The target is the Regulator of ribonuclease activity B domain-containing protein.

Target sequence: MDLEDTRNLFANLRENTDWDINGPLLWGYFFVHSSAEPLQALADHLQAQGYSFVELFEQEPEEGGAPFHVLHVERVEIHDEASLDRRNQAFAALAAEKGVEDYDGMDVGPAPALQ

Starting binder: MRRIIITFVFRVKDLEEARRIMREFFALARELRRRGIRARVPYAYLFRRNGEYIYIINLYIYI

Computed backbone of the complex, before any changes:
């Protein structure tokens, strides 16, 4: 995930949504590894940083591959292209530090209603 | 360097359905990479329209 990807995401949000993209949104982040244990350790670390745990799930490939695991965490955050690019670089580095194979995606949706 | 971006649009009834779809696309991209095809799902987004959720996923393939 590089700056070009980040720019494309924000261009898509501007074009396809009526959100206040300068306001709080629910940002989700996905990490991938061949086993659950490093992802659980990463999840504990991120929860201590204020991220919400969504799920840690196992996925089996359709034909003959080893299973892999995905960690999904999320947080309400305010981003622009520069701040999200910095977050992506930091999460790639964090994955490497924790022995996690990949930081491999994100999504974004509307912030939950406060009430 | 050439890049194909395939955009998938799903009408989903709730956030859980969007999460299931995202899981399937991670599996797809990872399987393609295992087979030597450079594929990524860099981002997706979920928005609400007319009481329904729309989930948009972009699959990047480099050839």
């Amino acid at each position: 995930m590089d700056l070009e990807d980040t720019r494309n995401l924000f261009a898509n949000l501007r074009e396809n949504t009526d959100w206040d993209i300068n306001g709080p949104l629910l940002w989700g982040y996905f990490f991938v590894h061949s086993s659950a244990e490093p992802l659980q350790a990463l999840a504990d670390h991120l929860q201590a940083q204020g991220y919400s745990f969504v799920e840690l799930f196992e996925q089996e490939p359709e034909e003959g591959g080893a299973p892999f695991h995905v960690l999904h965490v999320e947080r309400v955050e305010i981003h622009d292209e520069a701040s999200l690019d910095r977050r992506n670089q930091a999460f790639a580095a964090l994955a490497a530090e924790k022995g996690v194979e990949d930081y491999d995606g994100m999504d974004v949706g509307p912030a939950p209603a406060l009430q | 360097m050439r890049r194909i971006i395939i955009t998938f649009v799903f009408r989903v009834k709730d956030l859980e359905e969007a999460r299931r779809i995202m899981r399937e696309f991670f599996a797809l991209a990872r399987e393609l990479r295992r087979r030597g095809i450079r594929a990524r799902v860099p981002y997706a987004y979920l928005f609400r329209r007319n009481g329904e959720y729309i989930y948009i996923i972009n699959l990047y393939i480099y050839i």

Every structure and effect on binding here comes from computational prediction, not measurement.

The first candidate is Arg23→Trp/Tyr45→Phe. On the binder's helix, Arg23 forms a salt bridge with target Glu55; on its second strand, Tyr45 hydrogen-bonds to target Asn16. The prediction is a probably worse binder. Trp23 still touches target Phe57 and Phe45 keeps the tyrosine's packing, but both polar links vanish, which likely explains the decline. The starting binder remains the current lead.

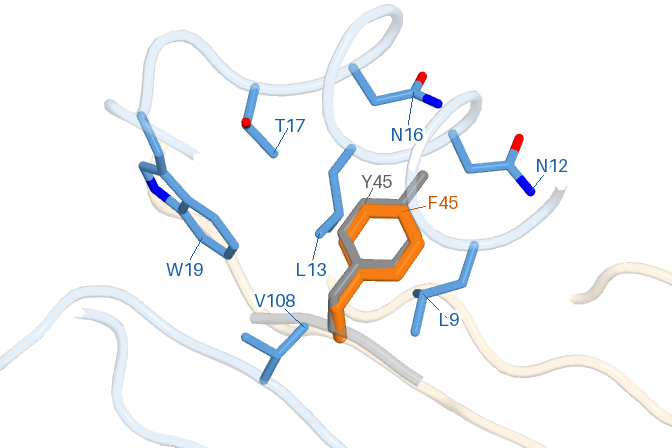
Tyr45→Phe, with the old side chain in gray, the new one in orange, and target residues including Asn12, Asn16 and Val108 in blue. These views use one predicted model apiece and draw its polar contacts as dashes; the text follows the consensus of the predictions, so the two can differ.

Met22→Leu/Pro42→Val/Tyr43→Ile alters a helix contact with target Phe30 and two loop residues, which hydrogen-bond to the target's Met106 backbone and Asn12, respectively. The binder's predicted hold loosens. Ile43 reaches only target Leu9, and binder Tyr45 loses its hydrogen bond, suggesting that a smaller, nonpolar residue serves this asparagine-rich patch poorly.

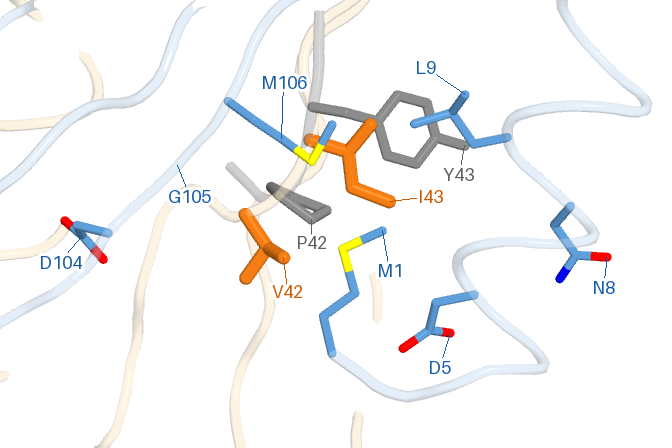
Tyr43→Ile/Pro42→Val near target Asn8, Leu9 and Met106.

Leu28→Ile/Arg38→Lys changes a helix residue and a loop residue, neither in regular contact with the target. It yields a binder predicted to be about equivalent to the current lead, and is not kept. The replacements are chemically similar and also stay clear of the interface.

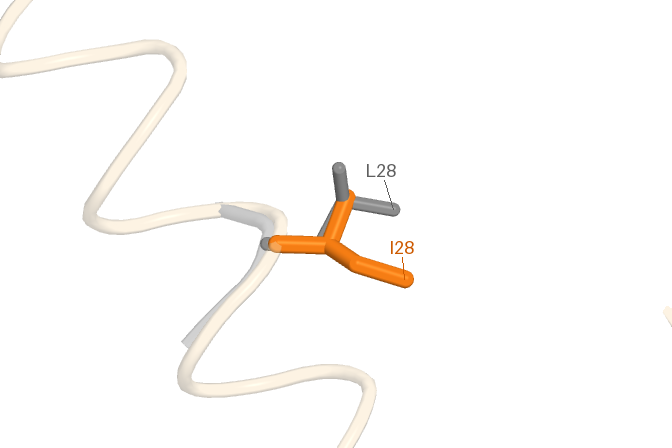
Leu28→Ile, with no target residue close enough to draw.

Arg23→Lys/Phe26→Tyr changes the partner of target Glu55 and a helix ring resting against target Phe30 and Asp104. The pair is predicted to weaken binding. Lys23 keeps the salt bridge but packs less, while Tyr26 adds target Val32. Reduced packing or an awkwardly buried hydroxyl could be responsible, though neither is tested alone.

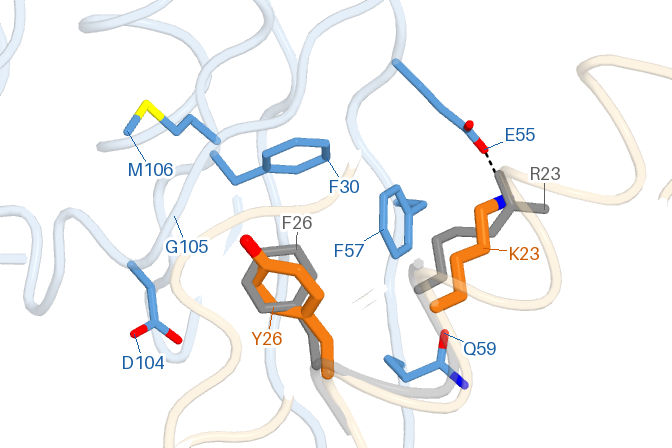
Phe26→Tyr/Arg23→Lys beside target Phe30, Glu55, Phe57 and Asp104.

Arg34→Val/Ala44→Arg/Tyr45→Phe replaces a helix residue grazing target Glu63, a strand residue whose backbone pairs with target Met106 and Val108, and the partner of target Asn16. In this variant, the modelled interaction is weakened. Arg44 preserves the pairing and reaches target Phe30, but Phe45 lacks the hydroxyl for Asn16, making that missing bond a suspect again.

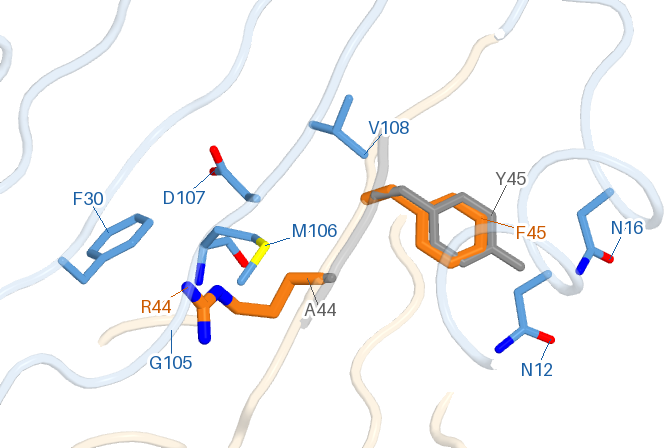
Tyr45→Phe/Ala44→Arg near target Asn16, Phe30 and Met106.

In Ala27→Ser/Arg40→Gly, the original helix alanine touches target Gln59 and the loop arginine pairs with target Asp5. Predicted binding is impaired. Both replacements only brush the target, and binder Tyr43 loses its hydrogen bond to target Asn12, so part of the cost may be indirect.

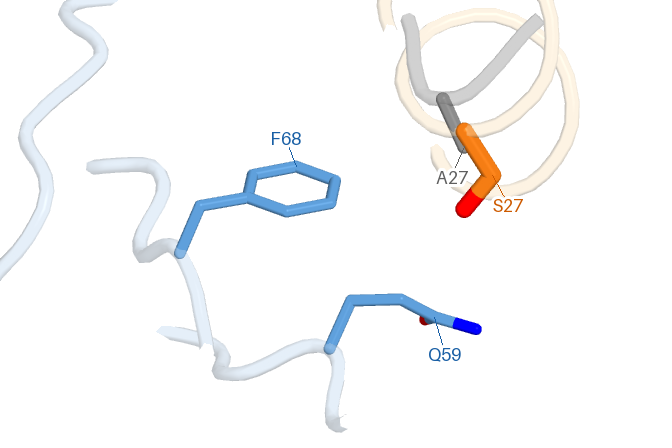
Ala27→Ser beside target Gln59 and Phe68.

Arg30→Leu/Pro42→Ile/Ala44→Ile changes a helix arginine that bridges to target Glu101 and Asp102, plus two backbone partners of target Met106. This is probably a worse binder, according to the prediction. Leu30 retains contact with target Phe68 but cannot form salt bridges, and the binder shifts, losing the backbone bonds at positions 42 and 44. New hydrophobic contacts with target Leu9, Leu13 and Trp19 apparently fail to compensate.

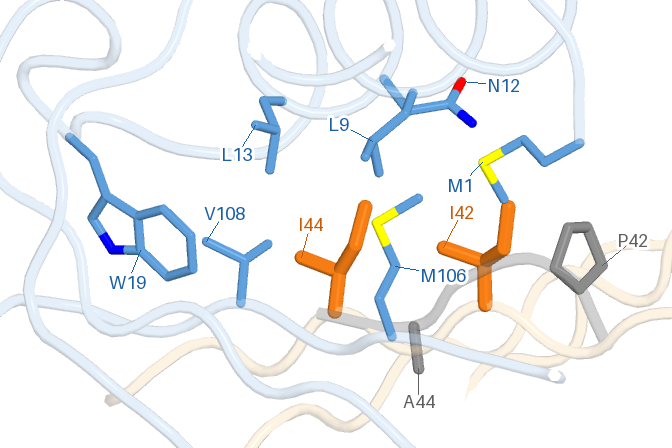
Ala44→Ile/Pro42→Ile among target Met1, Leu9, Leu13 and Trp19.

Ala44→Ile/Leu46→Ile alters two strand residues whose backbones bond to target Val108. The computed hold loosens sharply. No reliable bound arrangement emerges, so contacts cannot explain the result, although side chains that branch close to the backbone might crowd the paired strands.

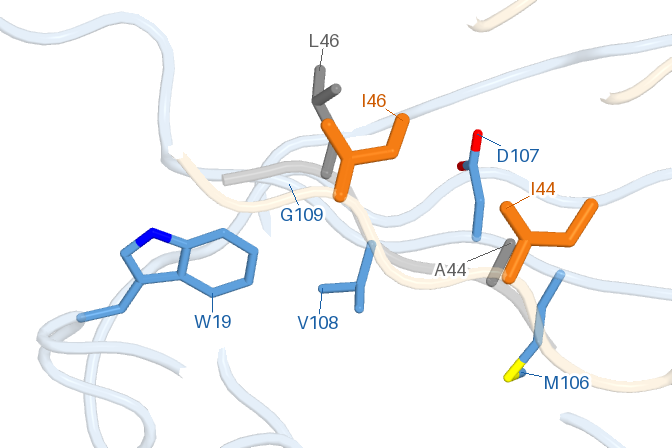
Leu46→Ile/Ala44→Ile near target Trp19, Met106 and Val108.

Tyr43→Met/Ala44→Phe replaces the loop's partner for target Asn12 and the adjacent strand-pairing alanine. It yields a looser binder in the prediction. Phe44 gains packing around target Phe30 but loses its backbone bond to target Val108, and the hydrogen bonds to target Asn12 and Asn16 also go. Extra bulk seems a poor trade for these links.

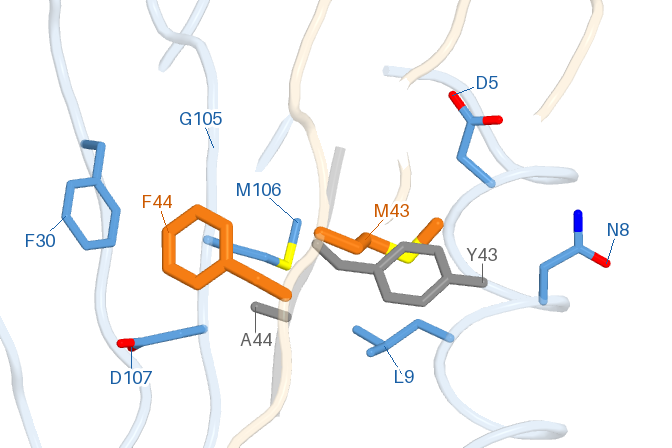
Tyr43→Met/Ala44→Phe near target Leu9, Phe30 and Met106.

Arg3→Asn/Tyr45→His changes a first-strand arginine paired with target Glu4 and Asp5, and the tyrosine lying across target Asn12, Leu13 and Asn16. Together they are predicted to weaken binding greatly. The binder's placement becomes uncertain; losing a positive charge and shortening the ring's reach could both contribute.

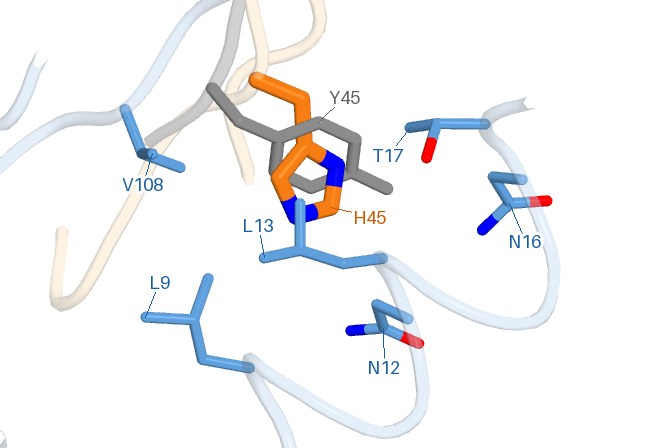
Tyr45→His beside target Asn12, Leu13 and Asn16.

Met22→Phe/Arg30→Glu/Pro42→Gly alters contacts with the target's Phe30, its Glu101 and Asp102, and its Met106 backbone, respectively. The modelled interaction is much weaker, with no dependable geometry to inspect. Repulsion is a plausible cause, since binder Glu30 would face the acids that the arginine attracts.

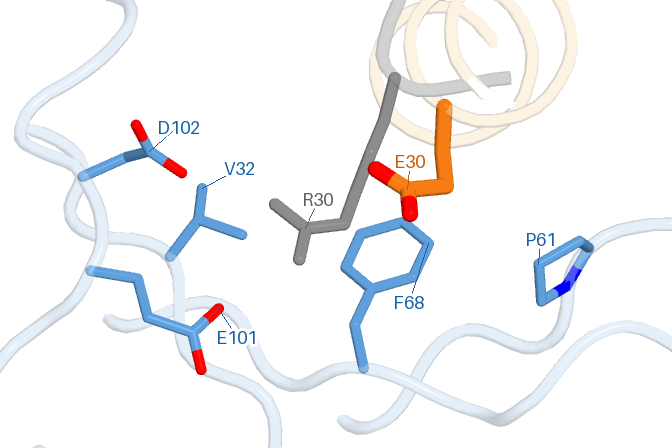
Arg30→Glu near target Phe68, Glu101 and Asp102.

Phe26→Arg/Pro42→Ser/Tyr43→Lys replaces the rings against target Phe30 and Leu9, along with the proline bonded to target Met106. Predicted binding is severely impaired, and the binder finds no convincing placement. Putting charges against these hydrophobic surfaces is likely costly, because charged groups must shed water to fit there.

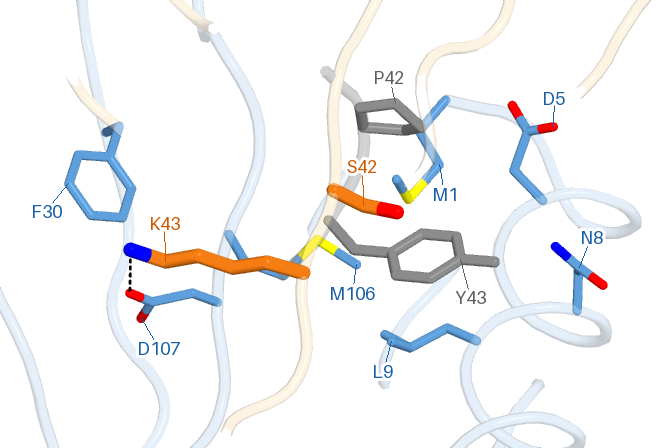
Tyr43→Lys/Pro42→Ser near target Asn8, Leu9 and Met106.

Arg11→Pro/Arg40→Glu/Asn58→Ile changes a first-strand residue off the interface, the loop's salt bridge to target Asp5, and a third-strand residue grazing target Asn12. The prediction is a probably better binder, and it becomes the current lead. None of the new residues makes a lasting target contact; binder Phe26 gains target Val32, while binder Pro42 loses its backbone bond. These contacts do not explain the gain, but the Arg40 salt bridge appears dispensable.

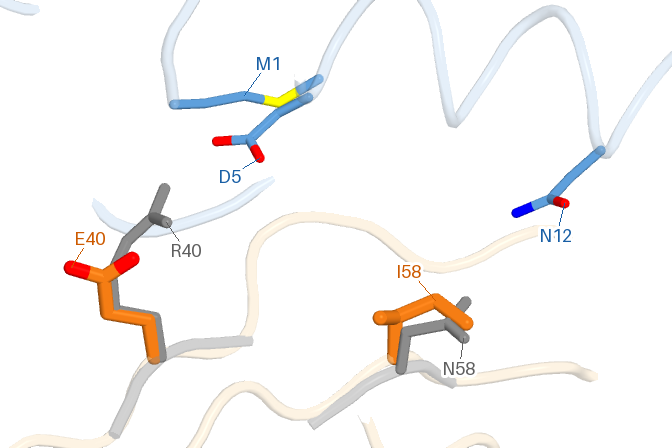
Arg40→Glu/Asn58→Ile with target Met1, Asp5 and Asn12.

On that background comes Phe26→Ile/Arg48→Glu. Binder Phe26 now touches target Phe30, Val32, Phe68 and Asp104, while Arg48, on the binder's second strand, has no regular target partner. The predicted hold tightens greatly, and both substitutions join the current lead. Ile26 touches only target Phe30, but binder Ala27 now meets target Phe68 and binder Tyr55 settles against target Asp107. A smaller hydrophobic residue may let the helix seat better, though Glu48 could contribute without touching the target.

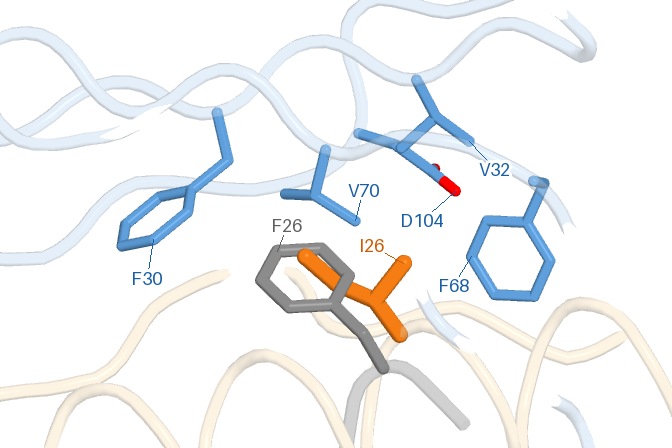
Phe26→Ile among target Phe30, Val32 and Phe68.

Arg3→Gly/Ala44→Lys/Phe47→Ile changes a partner of target Asp5, the strand-pairing alanine, and a second-strand ring against target Thr17 and Trp19. It yields a binder predicted to be far looser than the current lead. Lys44 keeps the backbone bonds, but Gly3 has no salt bridge and Ile47 only skims the target, so those two losses may matter most.

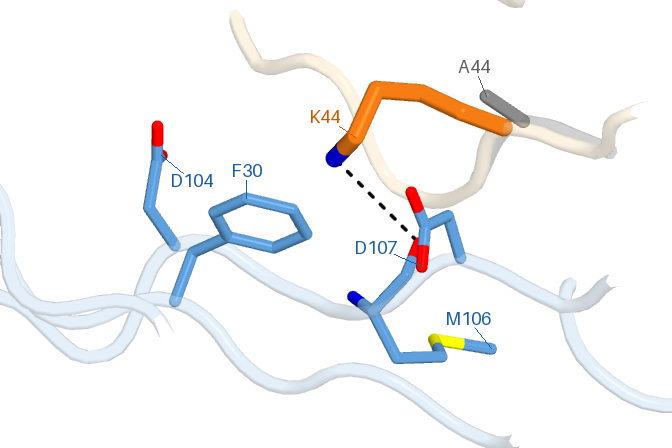
Ala44→Lys near target Phe30, Met106 and Asp107.

Arg3→Gly/Met22→Trp/Phe47→Ile repeats two of those substitutions, this time also replacing the methionine against target Phe30. The combination greatly weakens predicted binding. Trp22 adds target Gly105 and Ile47 retains target Trp19, but the salt bridge to target Asp5 is gone again. The shared substitutions are the likeliest cause, although their effects cannot be separated.

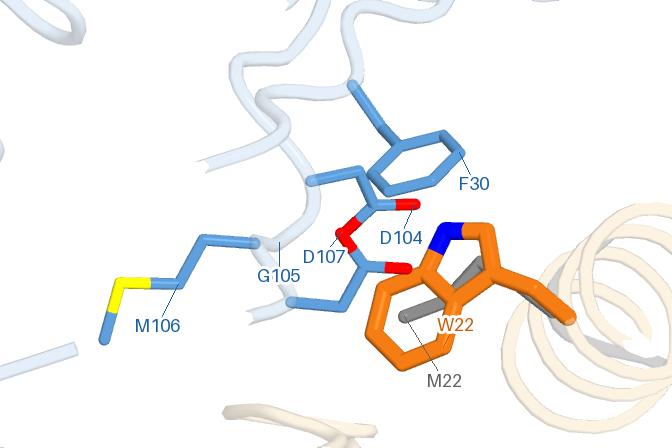
Met22→Trp beside target Phe30 and Gly105.

Pro11→Arg/Met22→Lys/Ile63→Glu changes the same neighbor of target Phe30 and two strand residues off the interface. The modelled interaction is roughly preserved, and the current lead stays. Lys22 still lies against Phe30, probably using its hydrocarbon stem much as methionine uses its flexible chain.

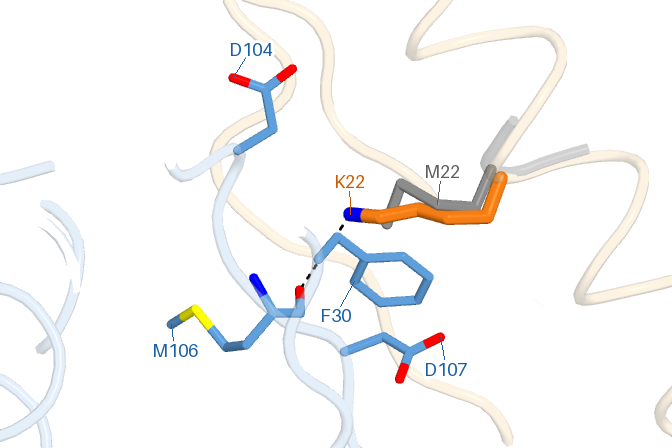
Met22→Lys near target Phe30 and Met106.

The best design overall carries Arg11→Pro/Phe26→Ile/Arg40→Glu/Arg48→Glu/Asn58→Ile, and is predicted to bind far better than the start, with a confidently modelled interface.

Final binder: MRRIIITFVFPVKDLEEARRIMREFIALARELRRRGIRAEVPYAYLFERNGEYIYIIILYIYI

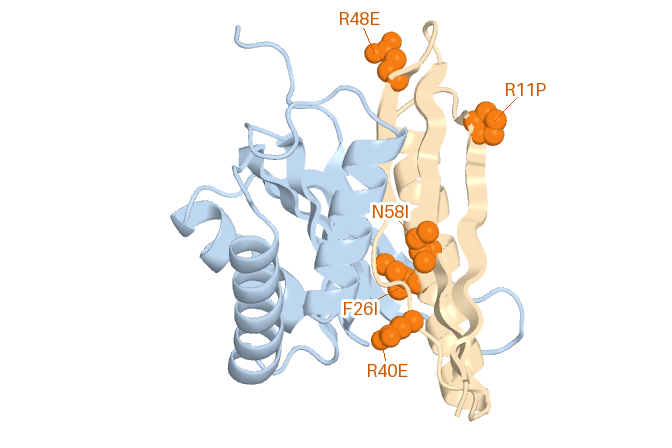
The final complex, with the target in pale blue, the binder in pale orange, and side chains that differ from the start as orange spheres.

For this target, the predictions favor a binder that pairs a strand with target Met106 and Val108, through a small Ala44 and its neighbor Leu46. Beside that strand they favor aromatic residues: binder Tyr43 and Tyr45 supply both packing and hydrogen bonds to target Asn12 and Asn16, while binder Phe47 covers target Thr17 and Trp19. Against target Phe30, the favored helix offers a compact hydrophobic Ile26 and a flexible chain, methionine or lysine, at position 22.

Positive charge is favored at particular sites, with binder Arg3 meeting target Asp5, Arg23 meeting target Glu55, Arg30 meeting target Glu101 and Asp102, and Arg33 meeting target Asp104. Binder positions 40 and 48 accept glutamate. Because every candidate combines substitutions, preferences at single positions remain inferences. Still, the predictions argue against enlarging binder Ala44, removing the tyrosine hydroxyls at 43 and 45, trimming Arg3 and Phe47 together, or placing a charge at 26 or an acid at 30.